# Fitting a nanobody to a DUF134 protein

A surface that mixes oily side chains with charged ones poses an awkward problem. Covering the oily groups is favorable, but covering a charge strips away its water, a cost that needs repaying with a polar partner. The site considered here, formed by helices and loops of a bacterial DUF134 domain-containing protein, presents just such a mixture to a 118-residue nanobody.

The target sequence: MARPQRNRKICTGPNILQFAPAGATQTVQLTVDEYEALRWVDFEKLTHKEAAQLMDVSRTTVTEIYESARNKVAECIVTGKGLSIEGGNYHICDGHPKYGCTRQCEKRLNHPLYKTYNGKESTL

The starting nanobody: QVQLVESGGGLVQPGGSLRLSCAASGFTNKYYDMNWYRQVPGQGLEWVTSITFAGNTYYADSVKGRFTVSRDNPKSTVSLQMNSLKPEDTGVYYCMAENLLSPDDVHWGQGTQVTVSS

Backbone model:
Amino acid sequence: MARPQRNRKICTGPNILQFAPAGATQTVQLTVDEYEALRWVDFEKLTHKEAAQLMDVSRTTVTEIYESARNKVAECIVTGKGLSIEGGNYHICDGHPKYGCTRQCEKRLNHPLYKTYNGKESTL
Amino acid sequence: QVQLVESGGGLVQPGGSLRLSCAASGFTNKYYDMNWYRQVPGQGLEWVTSITFAGNTYYADSVKGRFTVSRDNPKSTVSLQMNSLKPEDTGVYYCMAENLLSPDDVHWGQGTQVTVSS
Repeated sequence: MARPQRNRKICTGPNILQFAPAGATQTVQLTVDEYEALRWVDFEKLTHKEAAQLMDVSRTTVTEIYESARNKVAECIVTGKGLSIEGGNYHICDGHPKYGCTRQCEKRLNHPLYKTYNGKESTL
Repeated sequence: QVQLVESGGGLVQPGGSLRLSCAASGFTNKYYDMNWYRQVPGQGLEWVTSITFAGNTYYADSVKGRFTVSRDNPKSTVSLQMNSLKPEDTGVYYCMAENLLSPDDVHWGQGTQVTVSS
């Protein structure tokens, strides 16, 4: 029996994993890949196609993840539930200087190949 | 093809201010993030600040609260307001454009000298 592993690429994940209004008694689980889709689409203002490129999945997959994430956030806000960010099917970006996101992060700056592909930044 | 030209460098006393500008042309799409780097004498190239095409800004710890980056997408310009300058800020400041979606699509300006000295 074959079981394909379909991992969504995420940058780092959130630093804060729990959000709750005072007195909340229930929690909605937002997965880490759902968080990442919200981050690319709503915070970074990418289309689903561009987010799919950075998450290494199909555009349709981003749309499904994003719609699920939006519904969960709306549930928290409308019904006063907490939000817990955990789980999901993902892997962490390795910071490769040539492939993927070009944003500044410790993974990219500390990547073994960083100086090889970023000659200006590797000036000795 | 993409070209970046920095301007606004000069000599300033400690505590002074300068405003750098980066004029860009030839962008193939809207997804360019803009960055400022500096080359400090005797040291490597140091990242200073970034502004994404969405307008989100990021700063190195050494410049937070003193430097402010902004962009004007219709004019294809990026500005760096540098306040409370220190001798440690002396260096050649480079503007750099990176396409978020294509890592090979990276462009550097020629640099502008900033000197902070009594």

All structures here are computer models, and all effects on binding are predicted from them rather than measured. Residues are numbered sequentially along each chain, without an antibody numbering scheme. Each candidate is compared with the parent sequence, the best design up to that point.

## The binding loops along the target's helices

The first candidate is L100V/D104Y, in the nanobody's CDR3 loop. Leu100 rests against the target's Leu46, Leu54 and Arg103, while Asp104 only grazes target Lys98. Is predicted binding stronger or weaker? Much weaker. The model finds no dependable placement for the nanobody. Valine may be too short to reach the target's leucines, though the tyrosine could also be responsible.

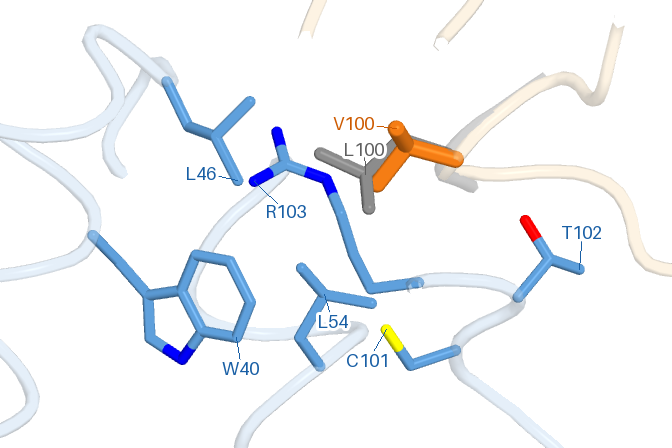
L100V near target Leu46, Leu54 and Arg103, with the old side chain gray, the new one orange and target residues blue. Throughout, dashed lines are the polar contacts of just the one model drawn; some don't hold up in repeat predictions, and the text doesn't count them.

In N56R/L101F, CDR2's Asn56 starts out lying against target Phe43, hydrogen-bonding to its backbone and to Glu44. The binder's Leu101 lies along target Glu50, Gln53 and Leu54, with a backbone hydrogen bond to Gln53. Would the pair be worth keeping? No, predicted binding declines steeply. No convincing complex emerges. Both replacements are bulkier, so either might crowd its site.

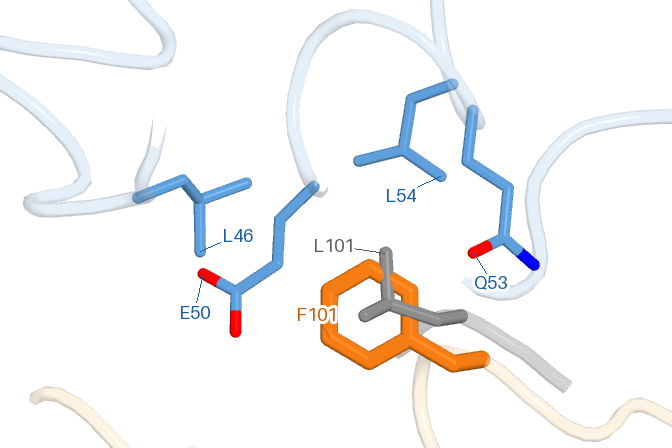
L101F beside target Leu46, Glu50, Gln53 and Leu54.

N56L changes only the asparagine that bonds to target Phe43 and Glu44. Tighter or looser binding? Looser, the model predicts. The binding geometry becomes uncertain. Leucine is similar in size but has no amide, which suggests that polar bonding matters here.

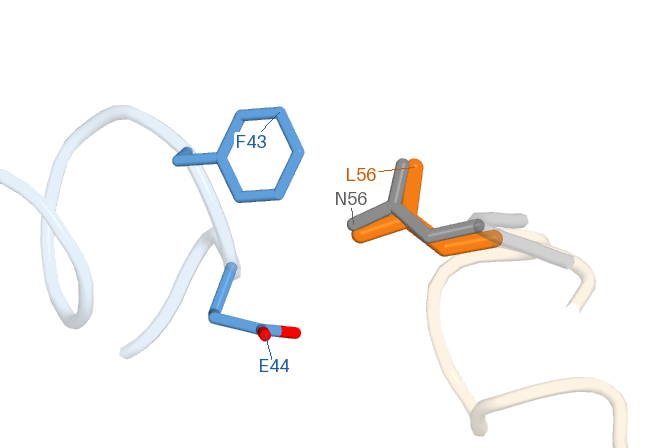
N56L next to target Phe43 and Glu44.

Y31H alters a CDR1 tyrosine that touches target Leu46 and Glu50 and hydrogen-bonds to the latter. Is binding expected to be better? Better, yes, and Y31H enters the parent sequence. Histidine keeps those interactions and also meets target Lys45, bonding to its backbone. Elsewhere, binder Leu100 gains a backbone-to-backbone hydrogen bond with target Thr102. The smaller ring probably puts a polar nitrogen where the target's backbone can use it.

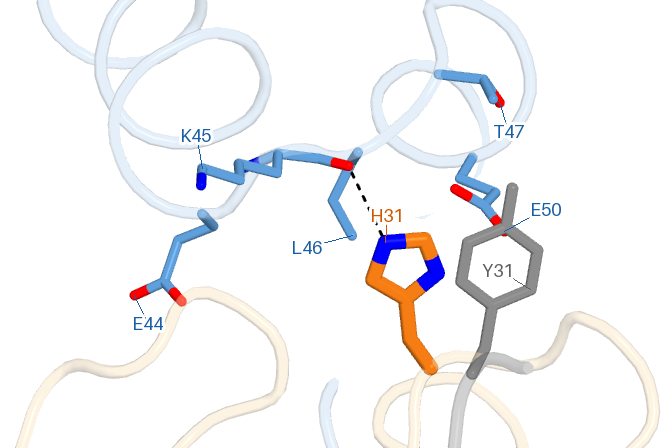
Y31H among target Lys45, Leu46 and Glu50.

L100S/L101N replaces both CDR3 leucines, which together cover target Leu46, Leu54 and their neighbors. Is modelled binding impaired? Yes, severely. The nanobody has no clear resting place. Small polar side chains would presumably cover this oily patch poorly, although the two effects cannot be separated.

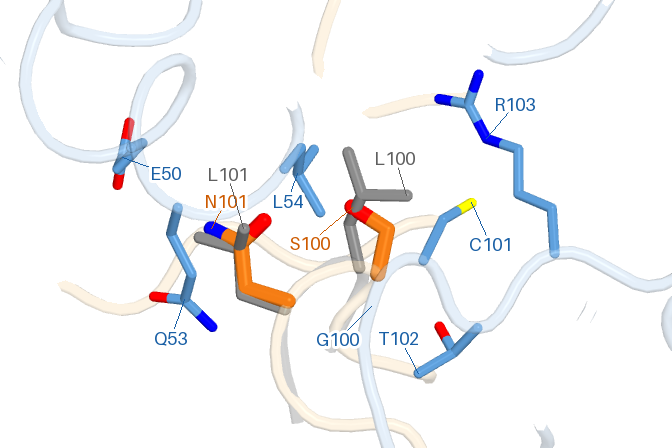
L100S/L101N laid onto the parent's pose, near target Glu50, Gln53, Leu54 and Thr102.

## Around the target's Thr102 loop and Glu44

Y58M/S102N changes peripheral binder residues: Tyr58 brushes target Phe43, and Ser102 brushes target Thr102. What does it do to the interaction? It tightens it in the prediction, so both substitutions are carried forward. Met58 finds no consistent partner, Asn102 still only skims Thr102, and binder Asn56 loses its bond to the Phe43 backbone. These contacts do not explain the gain.

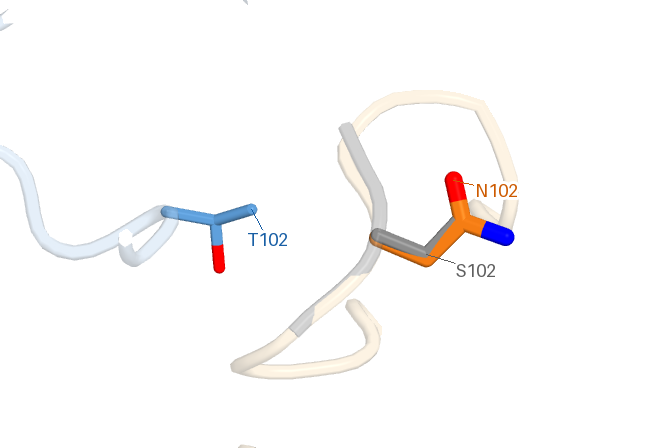
S102N beside target Thr102.

P103D replaces a CDR3 proline that sits against target Lys98 and Thr102. Stronger or weaker? Far weaker, by prediction. No reliable arrangement is found. A nearby lysine might seem to invite an acid, but proline's ring probably provides both a nonpolar surface and a restraint on the loop's shape.

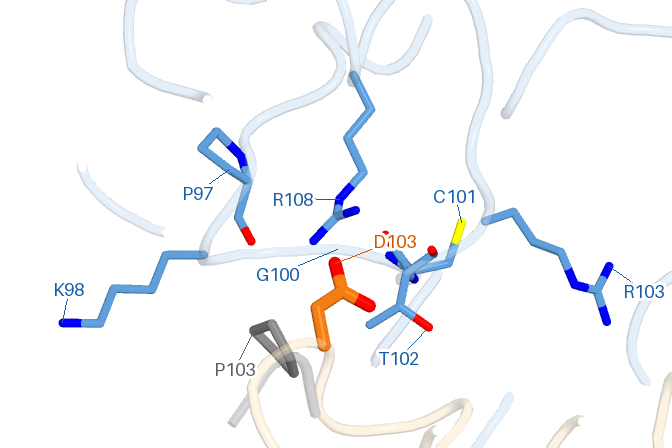
P103D laid onto the parent's pose, near target Lys98, Thr102 and Arg103.

T52E puts an acid in place of the CDR2 threonine that leans on target Arg103. Is it worth adopting? No, computed binding falls sharply. The model cannot settle on a complex. Glutamate could in principle pair with the arginine, but it may be too long, and target Glu44 is close enough that it might repel it.

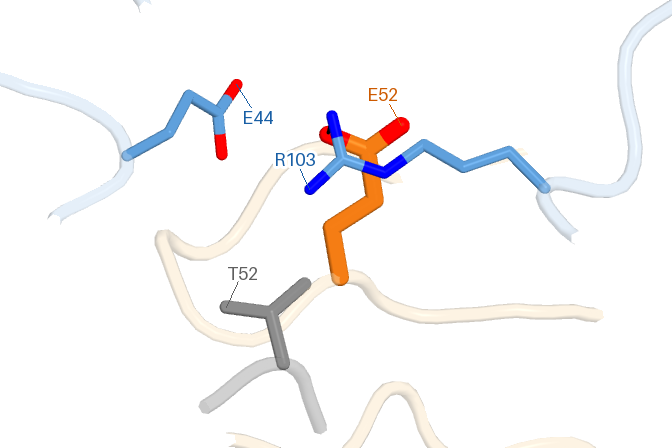
T52E with target Glu44 and Arg103.

T52A/N102F changes that same threonine, along with the binder asparagine that skims target Thr102. Tighter or looser? Much looser in the model. Ala52 hardly reaches target Glu44 or Arg103, while Phe102 meets Gln53. Binder Asn56 bonds to Glu44 and Met58 touches target Gln104, but His31 loses its hold on target Leu46 and Glu50, and Ala54 leaves target Lys45. Either substitution could be unsettling the neighboring loops.

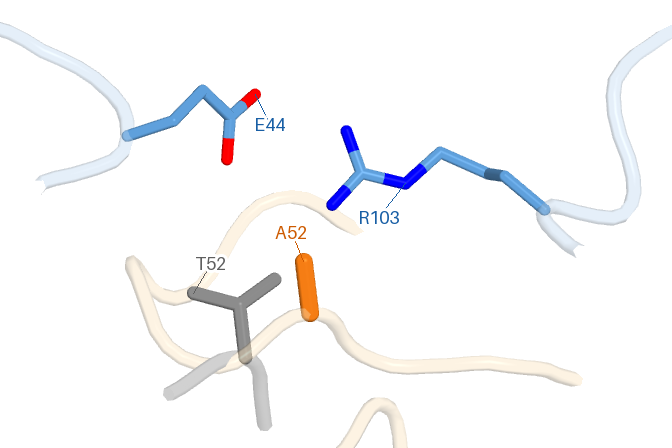
T52A with target Glu44 and Arg103.

In N99G/L101F, the outgoing Asn99 bonds through its backbone to target Thr102, and Leu101 lines target Glu50, Gln53 and Leu54. Is predicted binding better? No, it is far worse. The docking becomes unreliable. Glycine may make CDR3 too flexible, or phenylalanine may fit badly; the ring has not been tried alone.

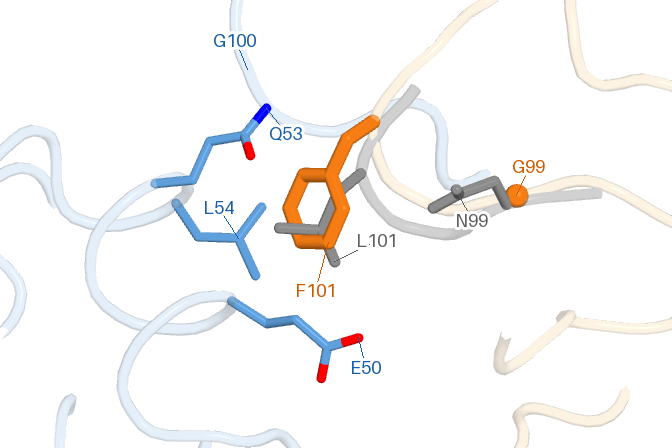
L101F from the N99G/L101F candidate, near target Glu50, Gln53 and Leu54.

N56F offers an aromatic ring where binder Asn56 rests on target Phe43. Is binding impaired? Yes, heavily, according to the model. Phe56 still touches Phe43, but binder Phe53 loses contact with target Lys45. Pairing the rings apparently cannot make up for removing the small polar amide, and the added bulk may nudge CDR2.

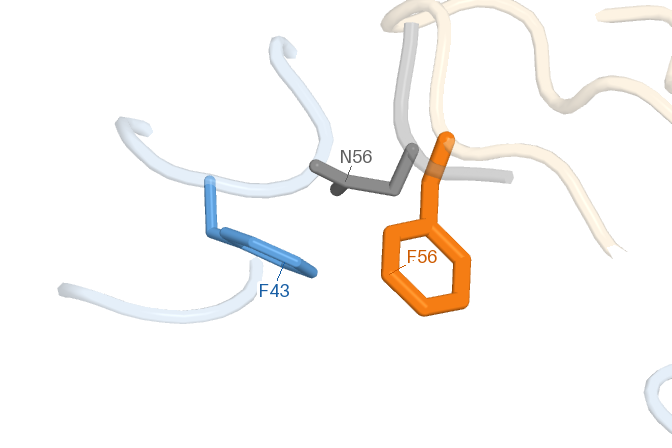
N56F against target Phe43.

## CDR1, CDR3 and the target's C-terminal stretch

D33I/D104I removes two binder acids. Asp33 forms a salt bridge with target Arg103, whereas Asp104 has no lasting partner. What happens to the interaction? It is predicted to tighten, and both isoleucines join the parent sequence.

The nanobody shifts, with Ile33 against target Thr102 and Ile104 against Tyr117. In the framework, Tyr37 bonds to target Tyr114, Leu45 meets target Lys120, and Trp47 meets target Gln104. Meanwhile, binder His31 loses its side-on contact with Lys45 and its bond to Glu50, and binder Glu98 leaves Thr102. The new nonpolar and framework contacts plausibly outweigh these losses and the salt bridge, but neither substitution can be credited alone.

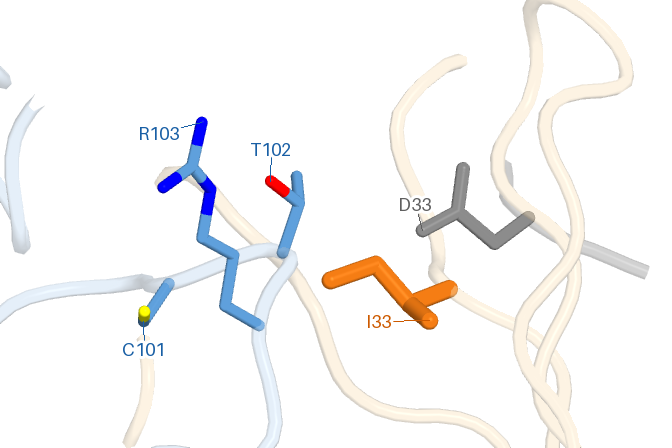
D33I near target Cys101, Thr102 and Arg103.

L101E/V106T makes CDR3 more polar, replacing the leucine along target Glu50, Gln53 and Leu54 and the valine against target Asn118. Stronger or weaker binding? The prediction is much weaker. No trustworthy pose results. An acid next to Glu50 is a likely cause, though the threonine may contribute.

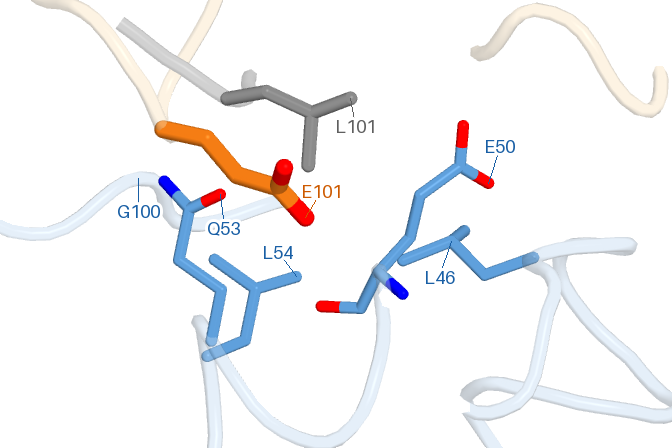
L101E laid onto the parent's pose, beside target Glu50, Gln53 and Leu54.

L101R puts a positive charge at the same position, where leucine touches target Glu50, Gln53 and Leu54. Would it be worth keeping? No, expected binding drops a long way. The model gives no credible placement, despite the possibility of pairing with Glu50. Together with the other replacements here, this suggests that the site favors a compact aliphatic side chain.

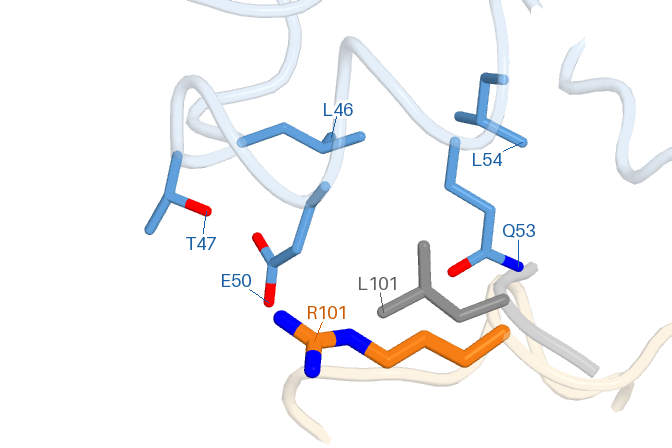
L101R near target Leu46, Glu50, Gln53 and Leu54.

## The target's Phe43–Leu46 segment and Tyr117

N56L returns in the current parent sequence, where Asn56 again touches target Phe43 and bonds to its backbone and to Glu44. Tighter or looser in this setting? Far looser, as computed. The nanobody moves, and Leu56 ends up against target Arg39. Binder Ala54 gains contact with Phe43 and a backbone bond to Glu44, but His31's bond to target Lys45, Tyr37's bond to target Tyr114 and Trp47's contact with target Gln104 disappear. The amide seems to help hold the whole binder in register.

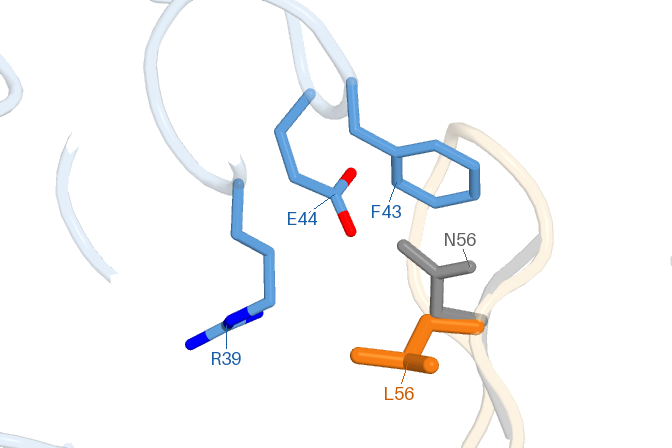
N56L with target Arg39, Phe43 and Glu44, showing the parent laid onto the new pose.

H31G removes the binder side chain that bonds to the backbone of target Lys45 and rests on Leu46. Is binding better? No, it is modelled as much worse. The pose is left in doubt. Glycine supplies neither ring surface nor a side-chain hydrogen bond, and it may also loosen CDR1.

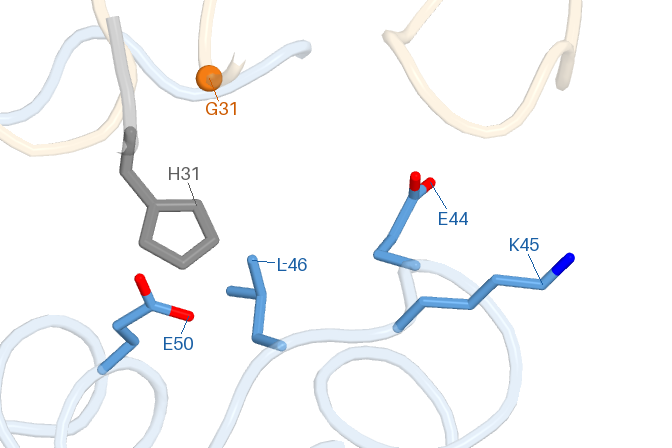
H31G near target Lys45, Leu46 and Glu50.

I104L swaps the binder isoleucine on target Tyr117 for its isomer. Is binding impaired? No, it is predicted to stay about the same, and the parent sequence keeps isoleucine. Leucine also lies against Tyr117, so this contact appears indifferent to where the side chain branches.

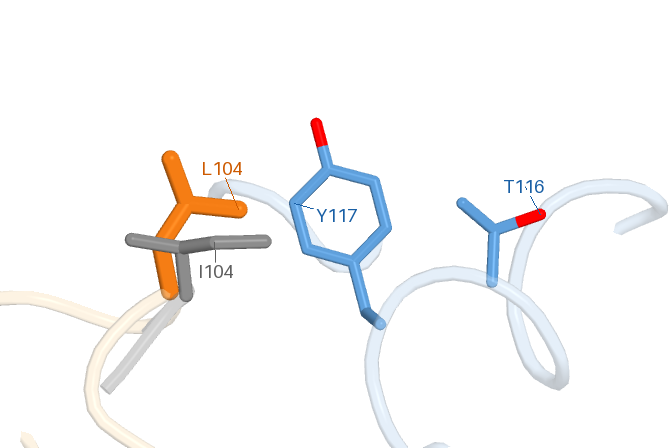
I104L beside target Thr116 and Tyr117.

T52Y/L100W enlarges two binder residues. Thr52 now bonds to target Glu44 and touches Thr102, while Leu100 nestles among target Trp40, Leu46, Leu54, Gly100, Cys101 and Thr102. What does this do to the interaction? It loosens it greatly in the prediction. No well-defined complex forms in the model. Both spots look closely enclosed, and either ring could overfill its space.

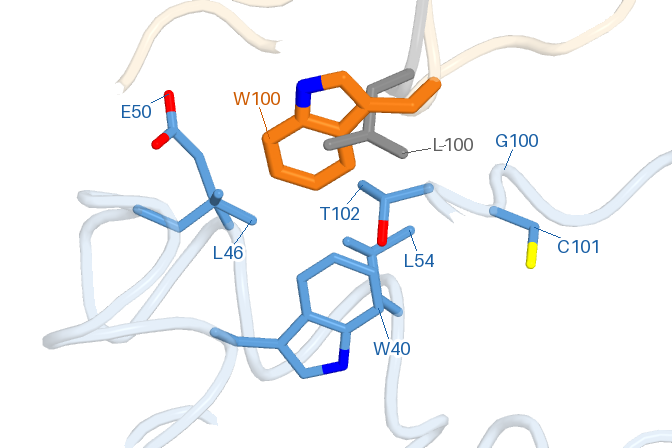
L100W laid onto the parent's pose, among target Trp40, Leu46, Leu54 and Thr102.

## What this target wants

The best design carries Y31H/D33I/Y58M/S102N/D104I. Its predicted binding is far better than that of the starting nanobody, and its interface is modelled with confidence.

Its sequence: QVQLVESGGGLVQPGGSLRLSCAASGFTNKHYIMNWYRQVPGQGLEWVTSITFAGNTMYADSVKGRFTVSRDNPKSTVSLQMNSLKPEDTGVYYCMAENLLNPIDVHWGQGTQVTVSS

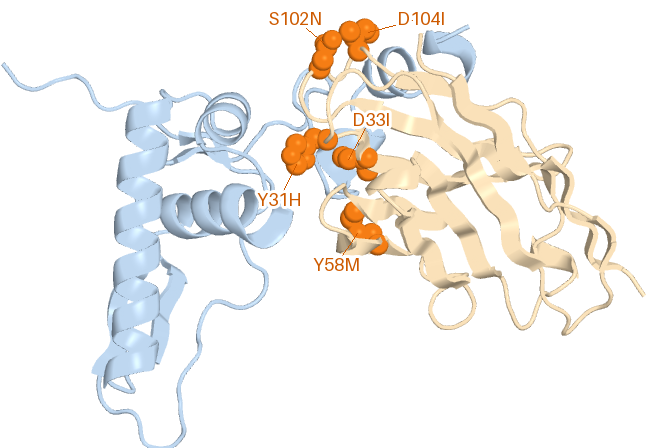
The whole final complex, with the target pale blue, the binder pale orange and side chains that differ from the start as orange spheres.

The predictions favor an aliphatic center: binder Leu100 and Leu101 over the target's Leu46 and Leu54 patch, with Pro103 against target Lys98 and Tyr99. Beside it, they favor compact hydrogen-bonding side chains, namely binder His31 at the Lys45 backbone, Thr52 at Glu44, and Asn56 at Glu44 and the Phe43 backbone.

They also favor nonpolar residues at binder positions 33 and 104, taken as a pair, facing target Thr102 and Tyr117; leucine serves about as well as isoleucine at 104. Met58, which finally rests on target Arg103, and Asn102 are likewise supported only together. Binder Glu98 keeps a salt bridge to target Arg108, and framework Tyr37, Leu45, Trp47 and Trp108 extend the interface toward target Gln104, Tyr114 and Lys120, though these binder positions were never varied.

The models discourage stripping the side chain from binder position 31, putting greasy residues at 56, and, with less certainty where substitutions came in pairs, resizing Thr52 or the central leucines. They also discourage adding a charge just because an opposite one is nearby: at binder positions 52, 101 and 103, the existing uncharged side chains are predicted to bind much better.